# Side-chain replacements in a nanobody directed at a GIY-YIG domain-containing protein

A binder at this site had to cover nonpolar side chains while accommodating the charged and polar groups among them. The target was a GIY-YIG domain-containing protein, and the site was a mostly helical surface near the end of its chain, where leucines and an isoleucine lay beside lysines, aspartates and a glutamine.

Target sequence: MSEQTSIWFLYVIRTAKQSLYTGITTDVQRRLRQHQNNKGAKHLKGHQDLKVVYQVKVGGRSLALKLEYRIKHLSKKDKEALIIQSPDLNNLLKLLDK

Starting nanobody (VHH) sequence: QVQLQESGGGLVQAGGSLRLSCAASGRTISTYAMGWFRQAPGKEREFVATVAGRVDFTVYADFVKGRFTLSRDNAKNMVYLQMNSLKPEDTAVYYCGARRSPLVAIDADDYDYWGQGTQVTVSS

Co-folded model of the target and the binder:
């Protein structure tokens, strides 16, 4: 008997209009293709030129959801700062620590 | 409330070195992103270097080209800018800034606290 857990990633997508979308997934490239084909998030509907500008391997789904929530609620300036820093998981946790 | 005070400026010949210090008081700065900016007469504040709070991450402006080194001493509540191979173009008032966020910023408008500045003059 083996327990297999999905490995979750957090990612940020930039649209051609320079807006930012934060999400989590087990496969960033598959999720990006879903967004480009209008089968993903409705905030990205109609956008063709999407680019992943940040991603980080998180591991468990619960932590990925918490990080997604925290990052979604950053100001745009702080999201841009996060992209510049492109932290790994350990540093991301430290940067978002209260 | 954070108060910042720069020091270490002065007159130096081209090719010389200066070490700028930024002393912080009021609160510890370990969780603040800290930055150095400079302003020549008639110009806007120009980004020089910034360091994140909480983590070891530093960004330098392209014109620095390895000549300046930003460091942070959280125990002394200090930030430093070691400036080597100085050029006349480096002449400016240098300002220390702090963000209430550990995330770095390269735009002066994203900084919440500023020092009074220290003059650096590089003669040819």
């Amino acid at each position: 008997m083996s327990e297999q857990t999905s490995i979750w990633f957090l990612y940020v997508i930039r649209t051609a209009k320079q807006s930012l979308y934060t999400g989590i997934t087990t496969d960033v490239q598959r999720r990006l293709r879903q967004h480009q084909n209008n089968k993903g998030a409705k905030h990205l509907k109609g956008h063709q030129d999407l680019k992943v500008v940040y991603q980080v391997k998180v591991g468990g789904r619960s932590l990925a959801l918490k990080l997604e929530y925290r990052i979604k609620h950053l100001s745009k300036k702080d999201k841009e700062a996060l992209i510049i820093q492109s932290p790994d998981l350990n540093n991301l946790l430290k940067l978002l620590d209260k | 409330q954070v108060q910042l005070q720069e020091s270490g400026g002065g007159l130096v010949q081209a090719g010389g070195s200066l070490r700028l210090s930024c002393a912080a008081s009021g609160r510890t700065i370990s969780t603040y992103a800290m930055g150095w900016f400079r302003q020549a007469p008639g110009k806007e504040r120009e980004f020089v270097a910034t360091v994140a709070g909480r983590v070891d991450f530093t960004v330098y402006a392209d014109f620095v080209k390895g000549r300046f080194t930003l460091s942070r001493d959280n125990a002394k509540n200090m930030v430093y800018l070691q400036m080597n191979s100085l050029k006349p173009e480096d002449t400016a008032v240098y300002y220390c800034g702090a963000r209430r966020s550990p995330l770095v910023a390269i735009d002066a408008d994203d900084y919440d606290y500023w020092g009074q500045g220290t003059q650096v003059t590089v003669s040819s």

All structures and binding outcomes described here were computed, not measured. Residues were numbered sequentially along each chain, not by an antibody scheme.

In the starting model, the binder's CDR2 loop placed R54 at the backbone of target K94 and D97, V55 against N91, K94 and L95, and F57 against I84 and Q85. In CDR3, binder P102, L103 and V104 together covered target D78, L82, Q85 and L95. Binder R99 formed a salt bridge with target D78, and binder D110 rested against target K77.

## Trial 1: L103P and V104T

Binder L103, which lay against target D78, L82 and L95, became proline. Binder V104, which touched target Q85 and hydrogen-bonded to it through the backbone, became threonine. Carrying these replacements, the binder formed a predicted interaction far weaker than that of the starting design, which remained the running best. No reliable pose emerged. Proline may have removed nonpolar contact and distorted the loop, although its effect was not separated from that of threonine.

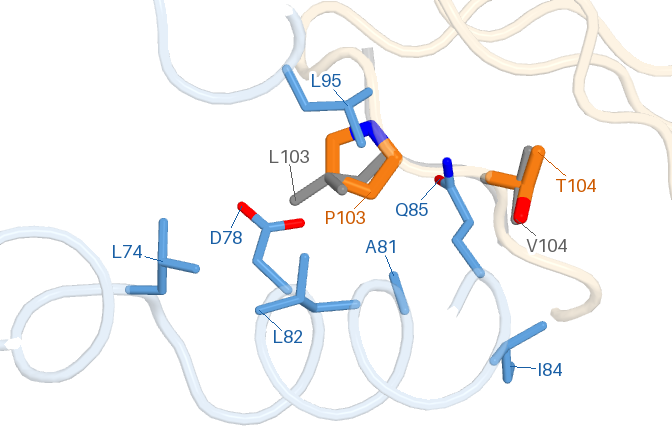
L103P and V104T laid onto the earlier pose near target D78, L82, Q85 and L95, with old side chains gray, new ones orange and target residues blue. The close-ups each come from a single predicted structure, whose polar contacts are dashed; the text follows the consensus of the predictions, so the two can differ.

## Trial 2: F57G, L103I and D107G

Glycine replaced both binder F57, which covered target I84 and Q85, and binder D107, which had no steady contact. Isoleucine replaced L103 against target D78, L82 and L95. Under these replacements, predicted affinity moved sharply downward. The binder could not be placed with confidence. Loss of the aromatic ring, looser loops or altered branching at position 103 could each have contributed.

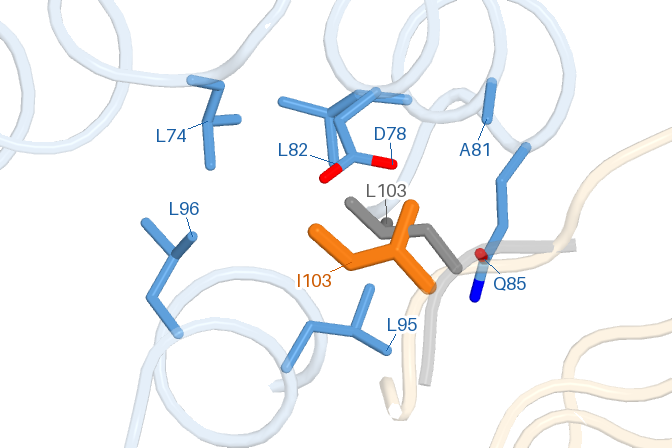
L103I with target D78, L82, L95 and their neighbors.

## Trial 3: T31N and S101T

Binder T31, in CDR1 and without steady target contact, became asparagine, and binder S101, which grazed target D78, became threonine. By the model's reckoning, this variant was a stronger binder than the running best, and both replacements were carried forward. N31 made no steady contact and T101 still only grazed D78, but binder I106 now rested on target I84. A small adjustment of CDR3 may have been responsible, since contacts at the replaced positions did not explain the gain.

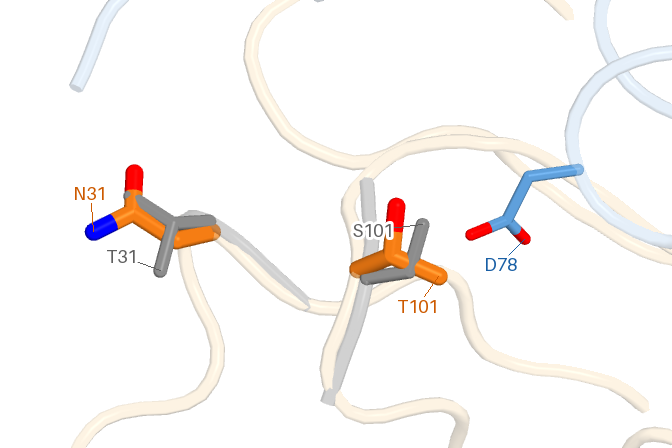
S101T and T31N, shown with target D78.

## Trial 4: V55L, P102F and V104S

These replacements enlarged binder V55, which touched target N91, K94 and L95, and binder P102, which also touched L95. They also put serine in place of V104 beside target Q85. Carrying all three, the binder was predicted to interact far more weakly than the running best. Its pose was uncertain. The larger side chains may have crowded target L95, or CDR3 may have lost the rigidity that proline supplied.

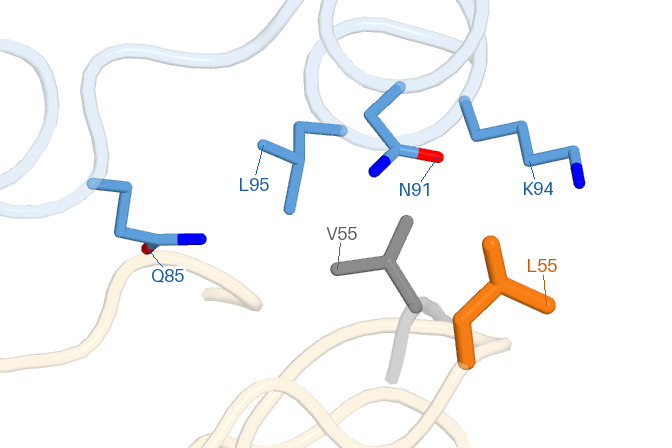
V55L laid onto the earlier pose beside target Q85, N91, K94 and L95.

## Trial 5: V59W and L103S

Tryptophan replaced binder V59, which scarcely reached target I84, and serine replaced L103 over target D78, L82 and L95. Under this pair, computed affinity fell steeply. No dependable complex was obtained. A small, polar serine would be expected to cover the target leucines poorly, though the bulky tryptophan may also have interfered.

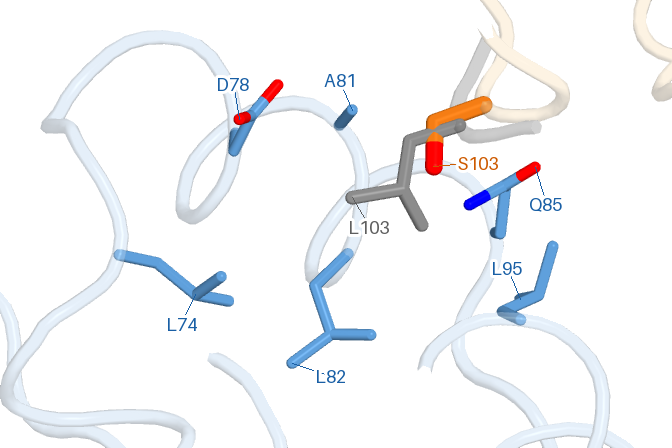
L103S facing target D78, A81, L82 and L95.

## Trial 6: R54S and P102V

Binder R54, which in the running best hydrogen-bonded to the backbone of target K94, L95 and D97, became serine. Binder P102, against target L95, became valine. The model rated this variant a far weaker binder than the running best and gave it no trustworthy pose. Serine was probably too short to reach the backbone groups that arginine had engaged, but the loss of proline offered a second explanation.

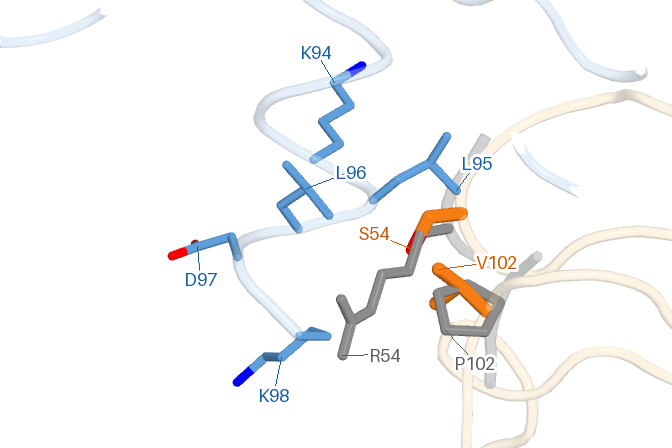
R54S and P102V beside the target segment from K94 to K98.

## Trial 7: F57I and L103I

Isoleucine replaced both binder F57, on target I84 and Q85, and binder L103, on target D78, L82 and L95. Carrying the two isoleucines, the binder formed a modelled interaction far weaker than that of the running best. Its placement was unresolved. Both positions had stayed nonpolar, which suggested that side-chain shape mattered at one or both.

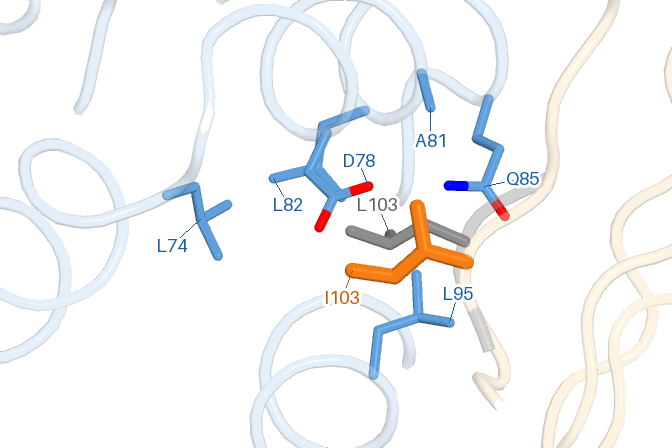
L103I among target L74, D78, L82 and L95.

## Trial 8: R54K and T101S

Lysine replaced binder R54 at the backbone of target K94, L95 and D97, and binder T101, in marginal contact with target D78, reverted to serine. Under these replacements, predicted affinity did not move appreciably, and the running best was retained. K54 hydrogen-bonded only to the D97 backbone, while S101 still grazed D78. A long, positively charged donor at position 54 appeared sufficient, and the threonine methyl group seemed to matter little in this setting.

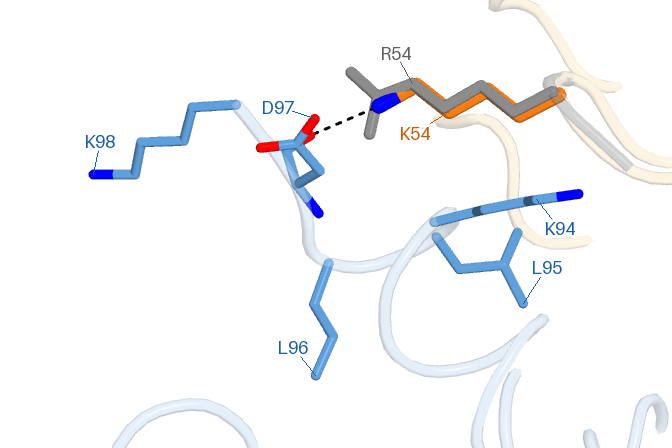
R54K alongside target K94, L95 and D97.

## Trial 9: L103S and D110Q

Serine again replaced binder L103 over target D78, L82 and L95, and glutamine replaced binder D110, which leaned on target K77. By the model's reckoning, the variant bound far more weakly than the running best. No pose could be assigned reliably. The similar result in trial 5 pointed to L103S as a shared cause, although neither trial tested it alone.

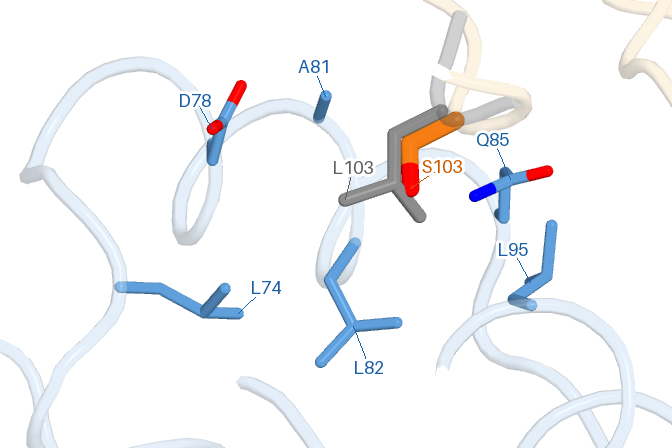
L103S with target L74, D78, L82 and L95.

## Trial 10: F57H and T101E

Binder F57, lying on target I84 and Q85, became histidine, and binder T101, at the edge of target D78, became glutamate. Carrying this pair, the binder had a far weaker predicted interaction than the running best. H57 touched Q85 and hydrogen-bonded to its backbone but no longer covered I84, and E101 brought a negative charge close to D78. Binder V59 gained contact with target I84, and binder D110 formed a salt bridge with target K77. Charge repulsion, the loss of phenylalanine or both apparently outweighed these gains.

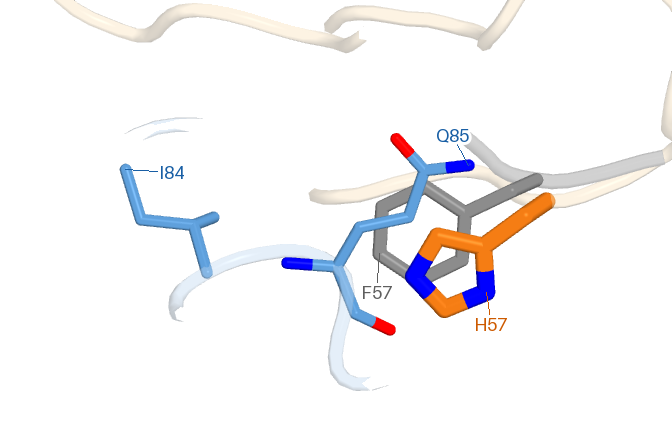
F57H beside target I84 and Q85.

## Trial 11: V59L and I106L

Leucine replaced binder V59, which brushed target I84, and binder I106, which rested on the same residue. Under these replacements, predicted affinity moved upward, and the variant became the running best. L59 still only brushed I84, and L106 kept the contact that isoleucine had made. Leucine may have fitted this nonpolar surface more comfortably, but the unchanged contacts did not explain the improvement.

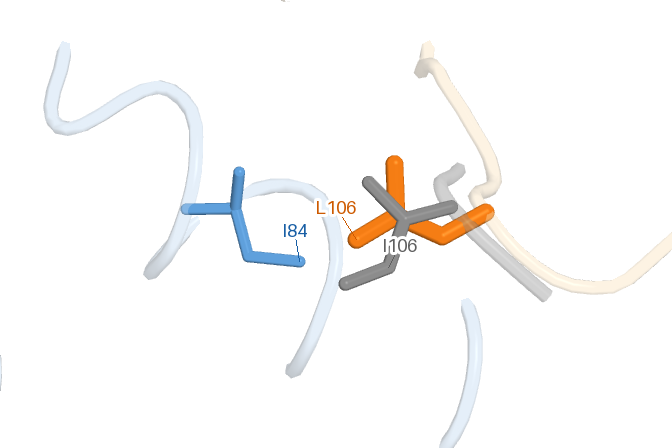
I106L next to target I84.

## Trial 12: V55Y and F57Y

Tyrosine replaced binder V55, set against target N91, K94 and L95, and binder F57, on target I84 and Q85. The model judged this variant a far weaker binder than the running best. The pose shifted, leaving Y55 only grazing target D88, although Y57 still covered I84 and Q85. Binder R54 lost its hydrogen bond to the target K94 backbone, and binder L106 and D110 no longer lay against target I84 and K77, respectively. The likeliest explanation was that tyrosine was too large for the space at position 55.

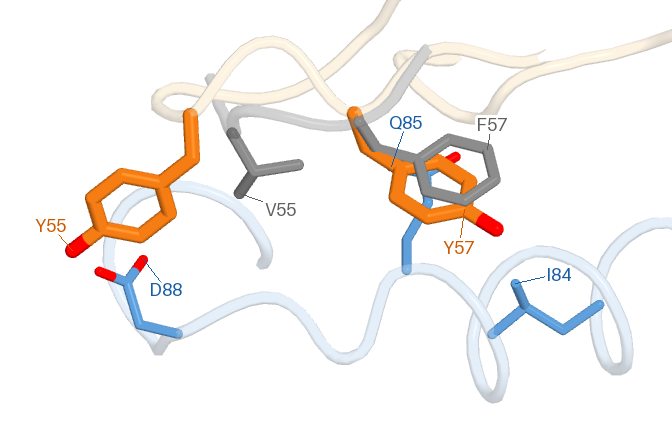
V55Y and F57Y near target I84, Q85 and D88, with the earlier binder laid onto the new pose.

## Trial 13: G53A, L103F and D110G

Binder G53, which skimmed target L95, became alanine, and binder L103, over target D78, L82 and L95, became phenylalanine. Binder D110, by then salt-bridged to target K77, became glycine. Carrying these replacements, the binder formed a predicted interaction stronger than that of the running best, and all three were carried forward.

F103 kept the leucine's contacts and also reached target L74, A81 and L96, whereas A53 and G110 only skimmed L95 and K77, respectively. Binder T101 now lay against target D78 and hydrogen-bonded to it, and binder D109 formed a salt bridge with target K77. The broad aromatic ring probably covered the nonpolar patch more fully while D109 compensated for the lost aspartate, but no replacement was tested separately.

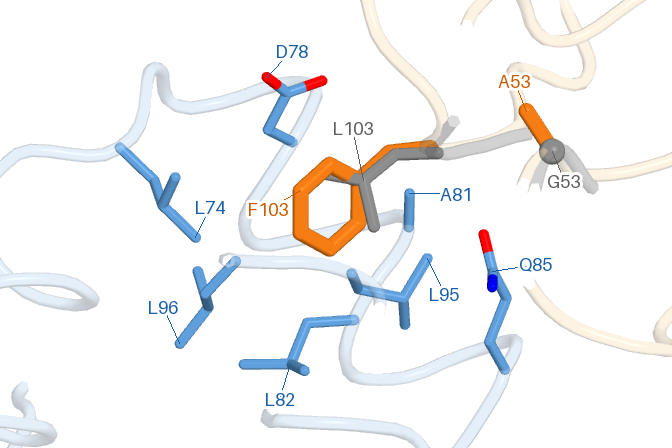
L103F and G53A with target L74, D78, A81, L82, L95 and L96.

## Trial 14: R54M and F103L

Methionine replaced binder R54, which hydrogen-bonded to the backbone of target K94, L95 and D97. Binder F103, spread across the patch around target L82 and L95, reverted to leucine. Under this pair, modelled affinity dropped far below that of the running best. M54 hardly touched K94, L103 did not extend to target L74, A81 or L96, and binder T101 lost its hold on target D78. The methionine side chain could not donate hydrogen bonds, so lost polar and nonpolar contacts may both have contributed.

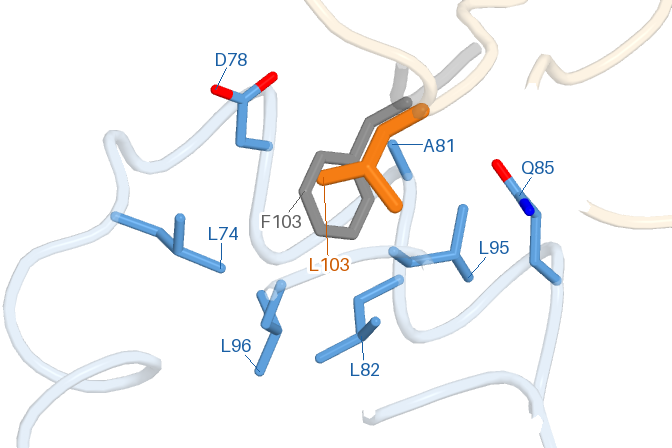
F103L among target L74, D78, A81, L82, L95 and L96.

## Trial 15: R99N, T101D and D107E

Binder R99, salt-bridged to target D78, became asparagine, and binder T101, hydrogen-bonded to the same residue, became aspartate. Binder D107, which in the running best paired with target K77, became glutamate. By the model's reckoning, this variant was a far weaker binder. N99 only grazed K77, and D101 formed a salt bridge with K77 but sat close to the like-charged D78. E107 had no steady contact, and binder D109 lost its salt bridge. As in trial 10, an acid at position 101 probably repelled D78, here without arginine to offset the charge.

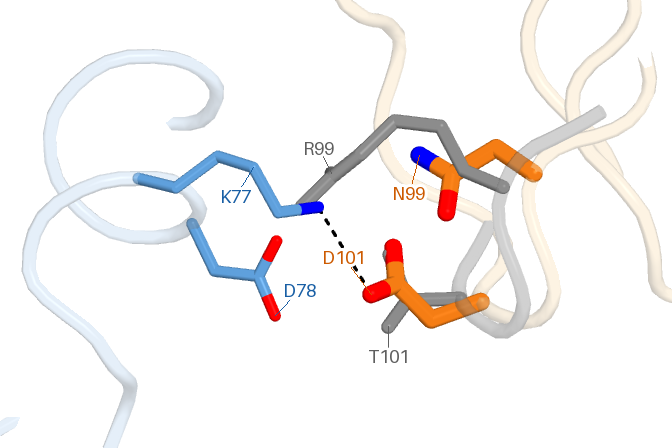
T101D and R99N beside target K77 and D78.

## Trial 16: R54L, T101G and P102V

Leucine replaced binder R54 at the backbone of target K94, L95 and D97, glycine replaced T101 at target D78, and valine replaced P102 at target L95. Carrying these replacements, the binder formed a computed interaction far weaker than that of the running best. L54 lay against target K98 without the hydrogen bonds, G101 had no steady contact, and V102 still touched L95. The missing hydrogen bonds were a plausible cause, possibly compounded by a more flexible CDR3.

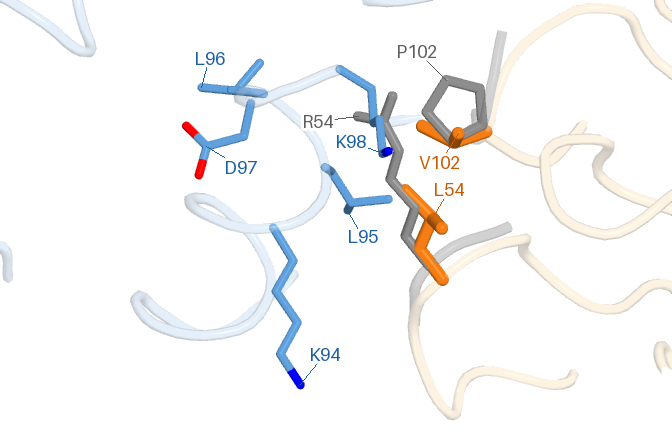
R54L and P102V with target K94, L95, D97 and K98.

## Trial 17: A53Y and L59T

Binder A53 and L59, in only glancing contact with target L95 and I84, respectively, became tyrosine and threonine. Under these replacements, predicted affinity moved far downward. Neither new residue contacted the target steadily, and binder T101 no longer lay closely against target D78. These modest changes did not account for so large a loss, which may have reflected an altered CDR2 conformation.

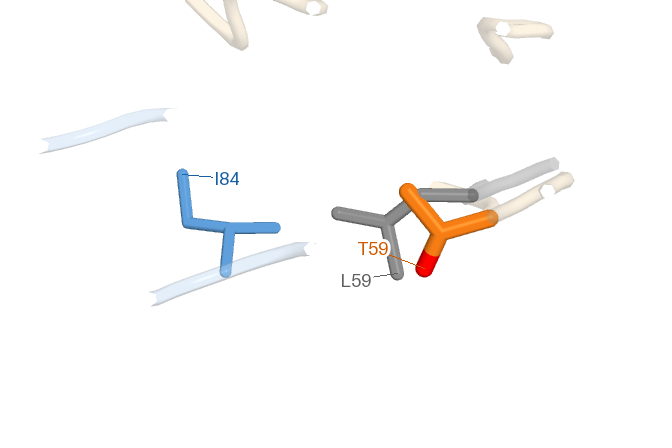
L59T shown with target I84.

## The final design and the preferences of the target

The best design overall came from trial 13 and carried T31N, G53A, V59L, S101T, L103F, I106L and D110G. It was predicted to bind far better than the starting design, and its interface was modelled with confidence.

Final sequence: QVQLQESGGGLVQAGGSLRLSCAASGRTISNYAMGWFRQAPGKEREFVATVAARVDFTLYADFVKGRFTLSRDNAKNMVYLQMNSLKPEDTAVYYCGARRTPFVALDADGYDYWGQGTQVTVSS

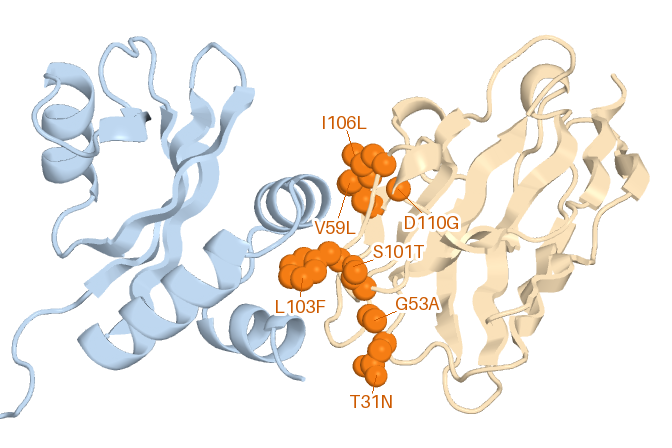
The whole final complex, with the target pale blue, the binder pale orange and side chains that differ from the start as orange spheres.

Because every trial combined replacements, preferences at single positions remained inferences. The predictions favored a broad nonpolar side chain at binder position 103, where phenylalanine covered target L74, A81, L82, L95 and L96. Around it, they favored compact binder residues V55 and P102 against target L95, and binder F57, V104 and L106 over the surface formed by target I84 and Q85.

At the polar margins, the predictions favored arginine or lysine at binder position 54 to donate hydrogen bonds to the target backbone near D97. Target D78 was best met by binder R99 and a small hydroxyl side chain at position 101, and target K77 by CDR3 aspartates, finally D107 and D109. The changes to avoid, on the same predictions, were an acid at binder position 101, proline, serine or isoleucine at 103, an uncharged residue at 54, loss of the six-membered ring at 57 or the proline at 102, and bulky side chains at 53 or 55.